# Designing a minibinder for a DUF2147 protein

The target is a DUF2147 domain-containing protein from Gammaproteobacteria.

Target sequence: MSRLRVLLGTLLFLAASLAHASAEDFLGYWKNQDARGLVKFLQVKVERGKPMVRAYGRCQKNDCYWGGVEAMAFAPHERADLEKEANAVGAYFGDANAKGILILTPGSRRTLNVELFAQFPKSDLTNVHKRYTFVPAPELEGK

Starting binder: MTVKEEFEEALRNGDKDRMRELIDELDELWHEAKASGDEEQFELLQLFFILFIDQFAGGMSPEAASAAIEAYR

In silico complex, binder last:
Amino acid sequence: MSRLRVLLGTLLFLAASLAHASAEDFLGYWKNQDARGLVKFLQVKVERGKPMVRAYGRCQKNDCYWGGVEAMAFAPHERADLEKEANAVGAYFGDANAKGILILTPGSRRTLNVELFAQFPKSDLTNVHKRYTFVPAPELEGK
Amino acid sequence: MTVKEEFEEALRNGDKDRMRELIDELDELWHEAKASGDEEQFELLQLFFILFIDQFAGGMSPEAASAAIEAYR
Repeated sequence: MSRLRVLLGTLLFLAASLAHASAEDFLGYWKNQDARGLVKFLQVKVERGKPMVRAYGRCQKNDCYWGGVEAMAFAPHERADLEKEANAVGAYFGDANAKGILILTPGSRRTLNVELFAQFPKSDLTNVHKRYTFVPAPELEGK
Repeated sequence: MTVKEEFEEALRNGDKDRMRELIDELDELWHEAKASGDEEQFELLQLFFILFIDQFAGGMSPEAASAAIEAYR
């Protein structure tokens, strides 16, 4: 009785430790489930020890490349181990024509929640906040 | 050959592995063109990145990509 309860407690503790989101959950190529989304494809990778995000999406009337940018990883609290506990990635894109902030968080199994905050300084378009679900894009990975 | 010339050749041949090998260097050129205000170079690189995505995600043929490059020039 007591030995079984201790084993269950130990197993639950280890399972909880393994369930943590981590920086690796963000890596790879992603595509928007909404094919008409303002941001359409993402690559998240580590380059020279730094998180990087590359994005493709809308530019005015056409699809375009937004560039690759250095990103920031975030954790749930200021004393967390970032590599093991990262639960968000933020990236800023833009120029004088369009500016955007992407916030990436882990979604359901093998998905990525993506929030876009965009403004269009040289137009009368309203600032937007969009929420998207991104799924793996294996065709871009070349497997 | 230059990175641009190699990437253009990969687009025309549908060589997806080669495109992936060069994409990071192409991104560096894109940033340089944007920062320097080299609009001709920037527009060419934009075309290359869009053709890359169209071949992988959109099913664009290498022949269609070649035609798009020729029309640009």

All structures and outcomes here are computed, with no experiment behind them.

## The hydrophobic patch and its polar neighbors

What do I53L and F56D do to the starting binder, our first parent sequence? Binder Ile53 rests against target Phe41, Tyr56 and Leu140, and binder Phe56 against Leu140. Predicted binding is far weaker, and the variant finds no reliable pose. Reshaping one side chain and charging another may disturb this hydrophobic patch, but their effects cannot be separated.

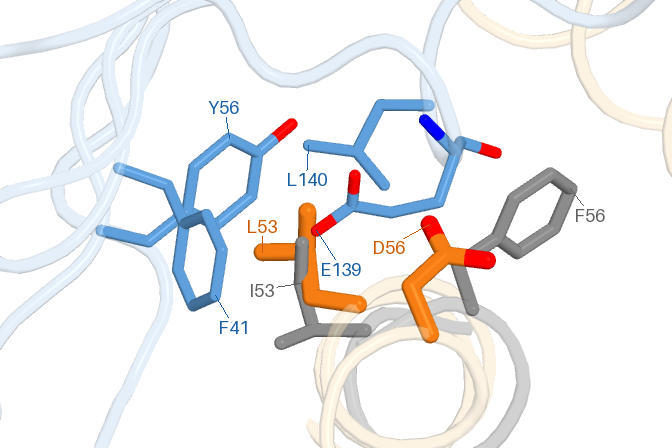
I53L and F56D near target Phe41, Tyr56 and Leu140, with old side chains gray, new ones orange and target residues blue. These views use one predicted model apiece and draw its polar contacts as dashes; the text follows the consensus of the predictions, so the two can differ.

How do D27F and K34R fare? Binder Asp27 hydrogen-bonds to target Tyr65 and the Gly68 backbone, while binder Lys34 forms a salt bridge with target Asp95. The variant ranks much lower, with no dependable placement. Arginine keeps the charge whereas phenylalanine cannot make those hydrogen bonds, so D27F is the likelier cause, though neither edit is isolated.

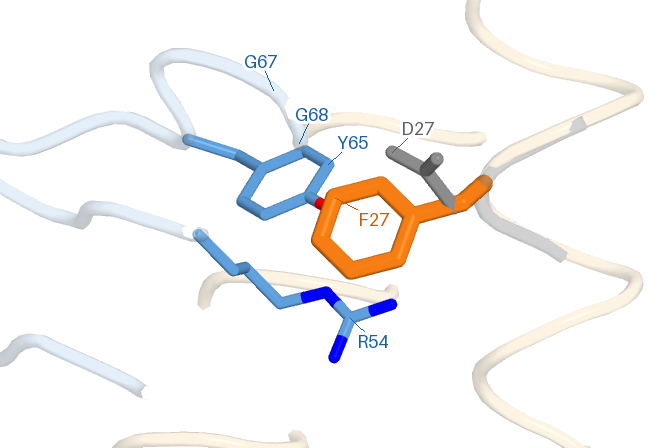
D27F overlaid on the parent's pose, near target Arg54, Tyr65 and Gly68.

What about F52Y with F56N? Binder Phe52 only grazes target Tyr56 and Leu140, and binder Phe56 lies against Leu140. The pair is computed to be strongly unfavorable, leaving the pose uncertain. Both edits add polarity beside a leucine, which may be the cost.

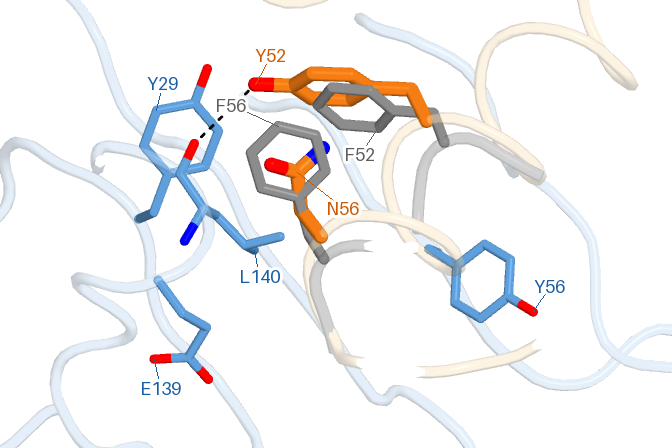
F52Y and F56N near target Tyr29, Tyr56 and Leu140.

And F56N alone, replacing that ring against target Leu140? This too ranks far lower and yields no trustworthy pose, so F52Y is not needed to explain the previous result. This parent sequence apparently relies on the ring's contact.

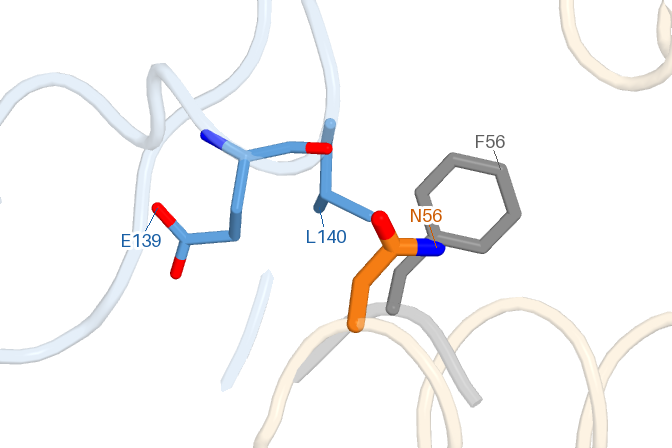
F56N near target Glu139 and Leu140.

What follows from I23T and G58Q? Binder Ile23 brushes target Arg54, and the loop residue Gly58 has no steady partner. The variant comes out ahead in the prediction and becomes the parent sequence. Thr23 hydrogen-bonds to Arg54 and Gln58 just reaches target Phe41, although binder Ile50 loses contact with target Asp63. A hydroxyl plausibly suits arginine better than a hydrocarbon does, but either edit could be responsible.

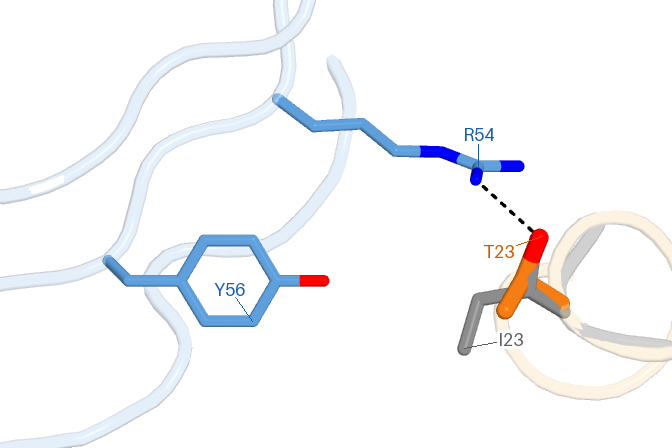
I23T near target Arg54 and Tyr56.

## Around the target's Tyr65

How does F49L affect a position where the binder's ring leans on target Tyr65? The variant is expected to be a much weaker binder. Leu49 still touches Tyr65, so the contacts do not explain the drop; its branched shape may fit less well.

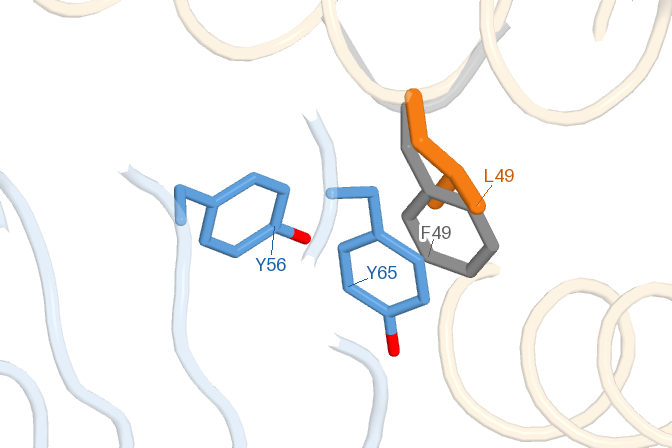
F49L near target Tyr56 and Tyr65.

What happens with Q46E and I50N? Binder Gln46 lies against target Tyr65 and hydrogen-bonds to its backbone, while binder Ile50 sits on target Cys64. The variant falls far behind in the prediction. Both new side chains make only glancing contacts, and binder Arg20 loses a hydrogen bond to the target's Leu140 backbone. Together, the more polar replacements seem to loosen helix 3.

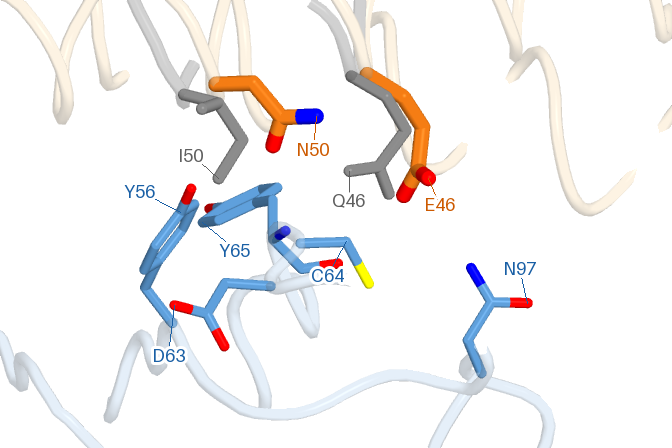
Q46E and I50N near target Asp63, Cys64 and Tyr65.

What does W30S do, given that binder Trp30 covers target Tyr65, Trp66 and Gly67? Predicted binding is far weaker, with no settled pose. Glycine leaves the strand's backbone exposed to a broad, flat ring, and serine probably cannot cover that surface.

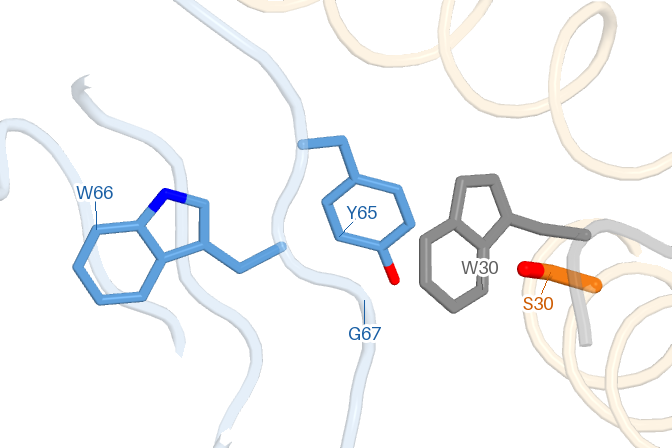
W30S near target Tyr65, Trp66 and Gly67.

## Helix 2 and the target's charged residues

Where does D17T land, given that binder Asp17 has no steady target contact? It ranks about level with the parent sequence and is not kept. Thr17 finds no partner either, which likely explains the indifference. Binder Arg20 again loses its backbone hydrogen bond to target Leu140, suggesting that this bond matters little.

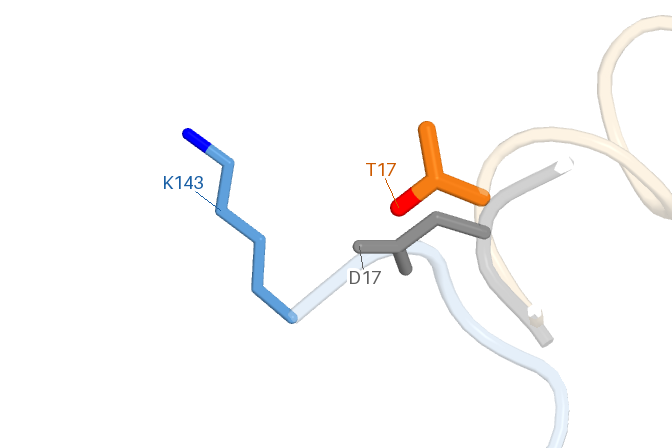
D17T near target Lys143.

What about D24Y? Binder Asp24 forms salt bridges with target Lys45 and Arg54, close to the like-charged Glu47. The edit is computed to be highly unfavorable. Tyr24 lies against both basic residues and hydrogen-bonds to target Gln43, but these contacts apparently cannot replace the charge pairing.

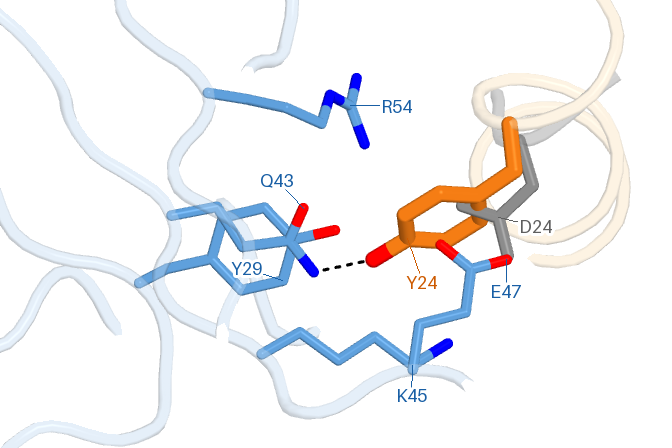
D24Y near target Gln43, Lys45 and Arg54.

## Along the face of helix 3

How do F49M and Y72L fare? Binder Phe49 contacts target Tyr65, while Tyr72, on helix 4, has no steady partner. The variant ranks higher and is the new parent sequence. Met49 keeps the Tyr65 contact, and Leu72 stays off the target. Elsewhere, binder Ala57 meets target Leu140 as binder Phe56 eases away, Gln58 settles on target Phe41, and binder Lys16 hydrogen-bonds to the target's Glu139 backbone. Flexible methionine may let the helix reseat, though Y72L could contribute indirectly.

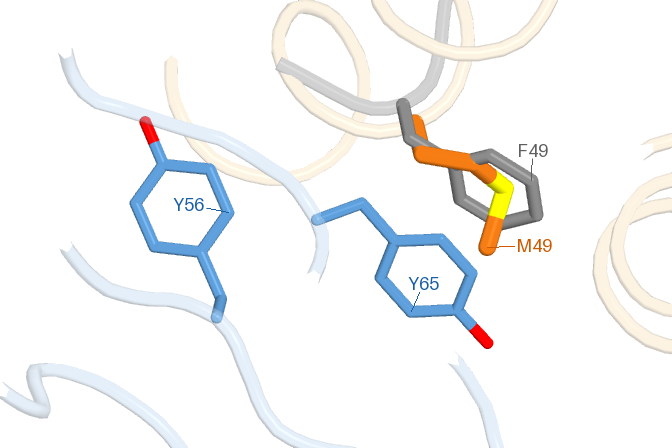
F49M near target Tyr56 and Tyr65.

What does F56N do now that binder Phe56 only skims target Glu139 and Leu140? The variant is expected to be a stronger binder, and it takes over as the parent sequence. Asn56 skims the same residues, and the Lys16 hydrogen bond disappears, so no new contact explains the gain. With Ala57 against Leu140, the ring may have become dispensable. The edit that was so costly in the starting binder helps in this setting.

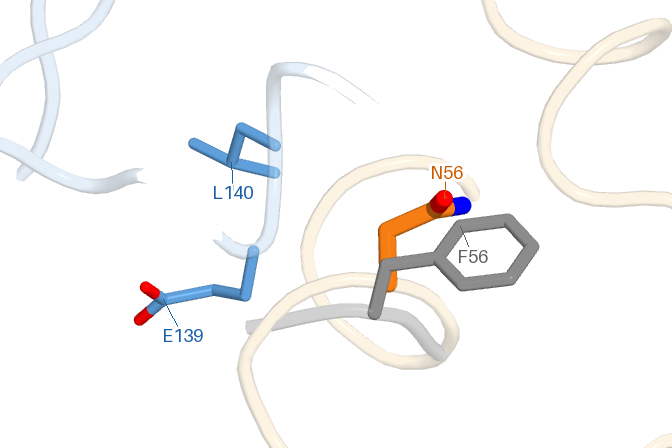
F56N near target Glu139 and Leu140.

What comes of M49F with I50L? Binder Met49 touches target Tyr65, and Ile50 once more rests on target Asp63 and Cys64. Predicted binding is weaker. Phe49 reaches both Tyr56 and Tyr65 on the target, but Leu50 hardly meets its partners and binder Gln58 leaves target Phe41. Either edit might shift the helix enough to outweigh the ring's added contact.

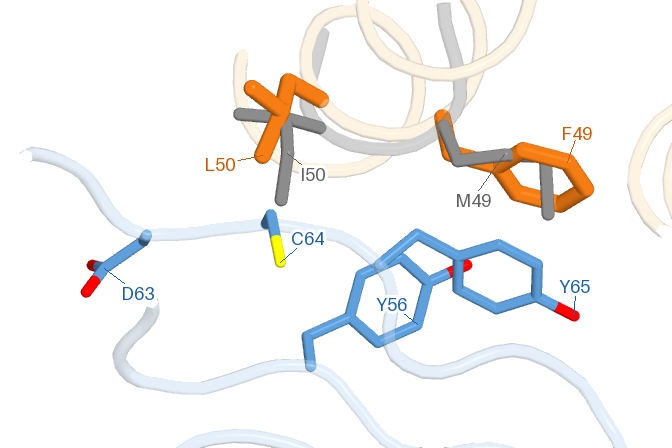
M49F and I50L near target Tyr56, Asp63, Cys64 and Tyr65.

How does F52V play out, with binder Phe52 now nestled against target Tyr29 and Leu140? The variant ranks far lower and cannot be placed reliably. Valine is probably too short to span those residues, and it also favors helices less.

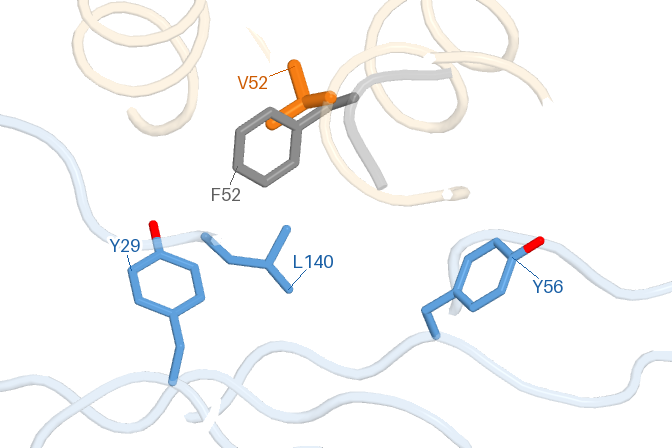
F52V near target Tyr29, Tyr56 and Leu140.

And M49L, where binder Met49 lies on target Tyr65? It comes out far behind in the prediction, without a credible pose. Leucine has now been costly in place of both phenylalanine and methionine, suggesting that shape matters here beyond hydrophobicity.

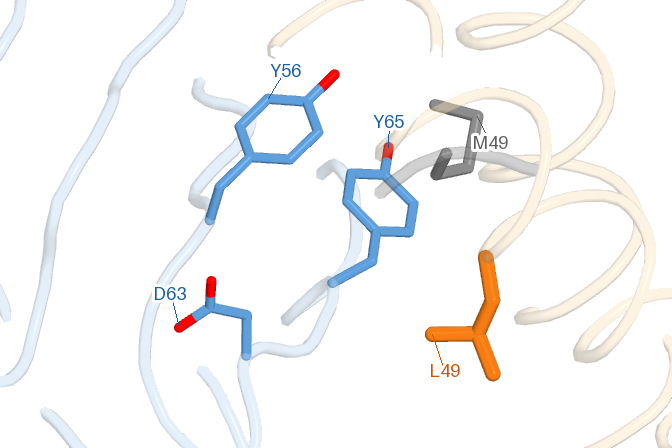
M49L overlaid on the parent's pose, near target Tyr56, Asp63 and Tyr65.

## Across both binding helices

What do D24L and F52M do together? Binder Asp24 pairs with target Lys45 and Arg54, and binder Phe52 contacts target Tyr29 and Leu140. The variant is expected to be a far weaker binder, and its pose is unresolved. Losing either the charge or the ring could account for this, judging by the earlier single edits.

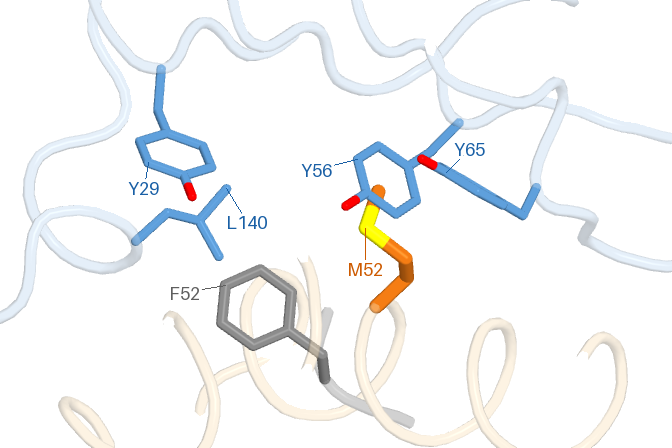
F52M overlaid on the parent's pose, near target Tyr29, Tyr56 and Leu140.

What about D24E with I50T, changing that same aspartate and the isoleucine against target Asp63 and Cys64? The variant ranks lower. Glu24 preserves both salt bridges, but Thr50 makes only faint contacts, and binder Glu28 comes near target Glu47. Looser packing or added repulsion could be responsible.

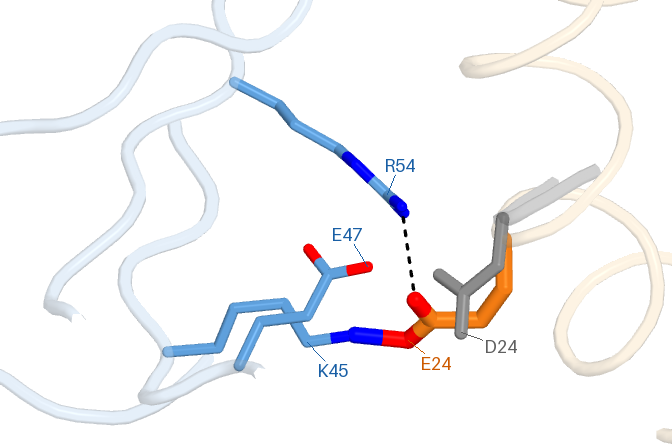
D24E near target Lys45, Glu47 and Arg54.

How does Q46E fare alone, replacing the binder glutamine that lies on target Tyr65 and bonds to its backbone? It is computed to be unfavorable. Glu46 keeps a backbone hydrogen bond but rests on target Cys64 instead. Binder Arg20 leaves target Tyr29, and binder Glu28 again approaches target Glu47. A neutral amide seems to suit this site better than a charge.

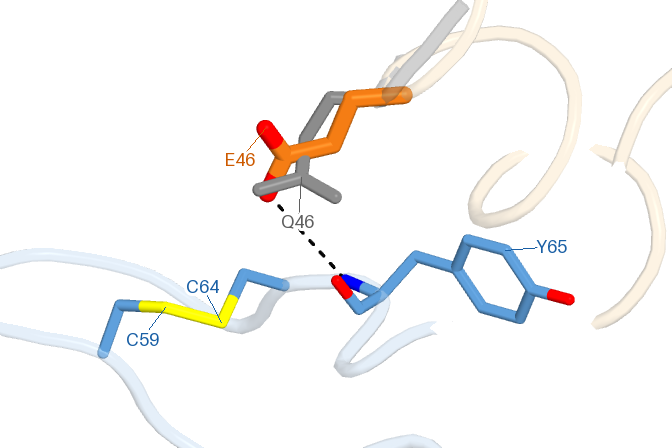
Q46E near target Cys59, Cys64 and Tyr65.

What does W30L do to the binder position spanning target Tyr65, Trp66 and Gly67? Predicted binding is much weaker, and no convincing pose emerges. Leucine is hydrophobic, yet like serine it lacks the broad ring this surface appears to need.

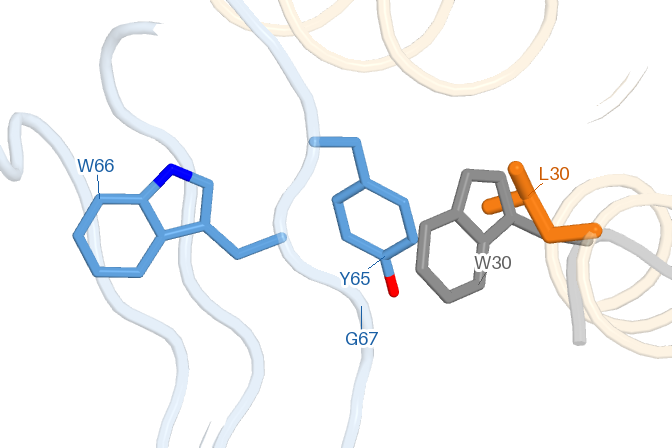
W30L overlaid on the parent's pose, near target Tyr65, Trp66 and Gly67.

## The interface as a whole

The best design carries I23T, F49M, F56N, G58Q and Y72L. It ranks far higher than the starting binder, and its interface is predicted with confidence.

Its sequence: MTVKEEFEEALRNGDKDRMRELTDELDELWHEAKASGDEEQFELLQLFMILFIDQNAQGMSPEAASAAIEALR

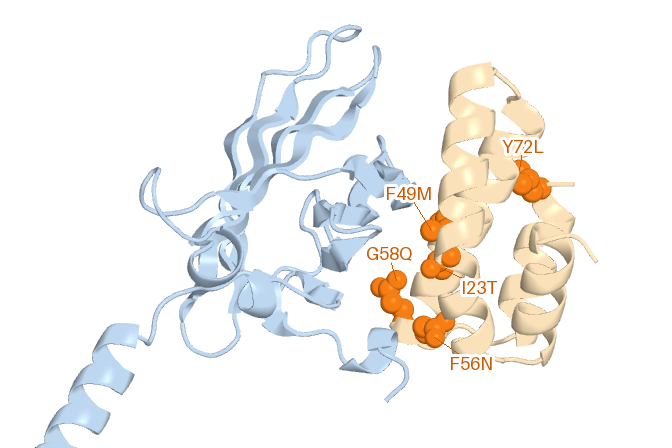
The whole complex, with the target pale blue, the binder pale orange and side chains that differ from the start as orange spheres.

On binder helix 2, the predictions favor tryptophan at 30 over the target's Tyr65 to Gly67 stretch, and aspartate at 24 facing Lys45 and Arg54. Binder Thr23, Asp27 and Lys34 add polar contacts with target Arg54, Tyr65 and Asp95 respectively, though none is tested alone.

On helix 3, they favor neutral glutamine at 46 and methionine at 49, both against target Tyr65, with phenylalanine at 52 against Tyr29 and Leu140. Binder Ile50 holds against target Asp63 and Cys64, and Ile53 and Ala57 cover Phe41 and Leu140; the isoleucines are changed only in paired edits, so their support is less direct. Asparagine at 56 is favored only in the later setting, where the ring has already eased off Leu140.

The predictions argue against shrinking binder Trp30 or Phe52, removing the charge at 24, adding one at 46, or putting leucine at 49.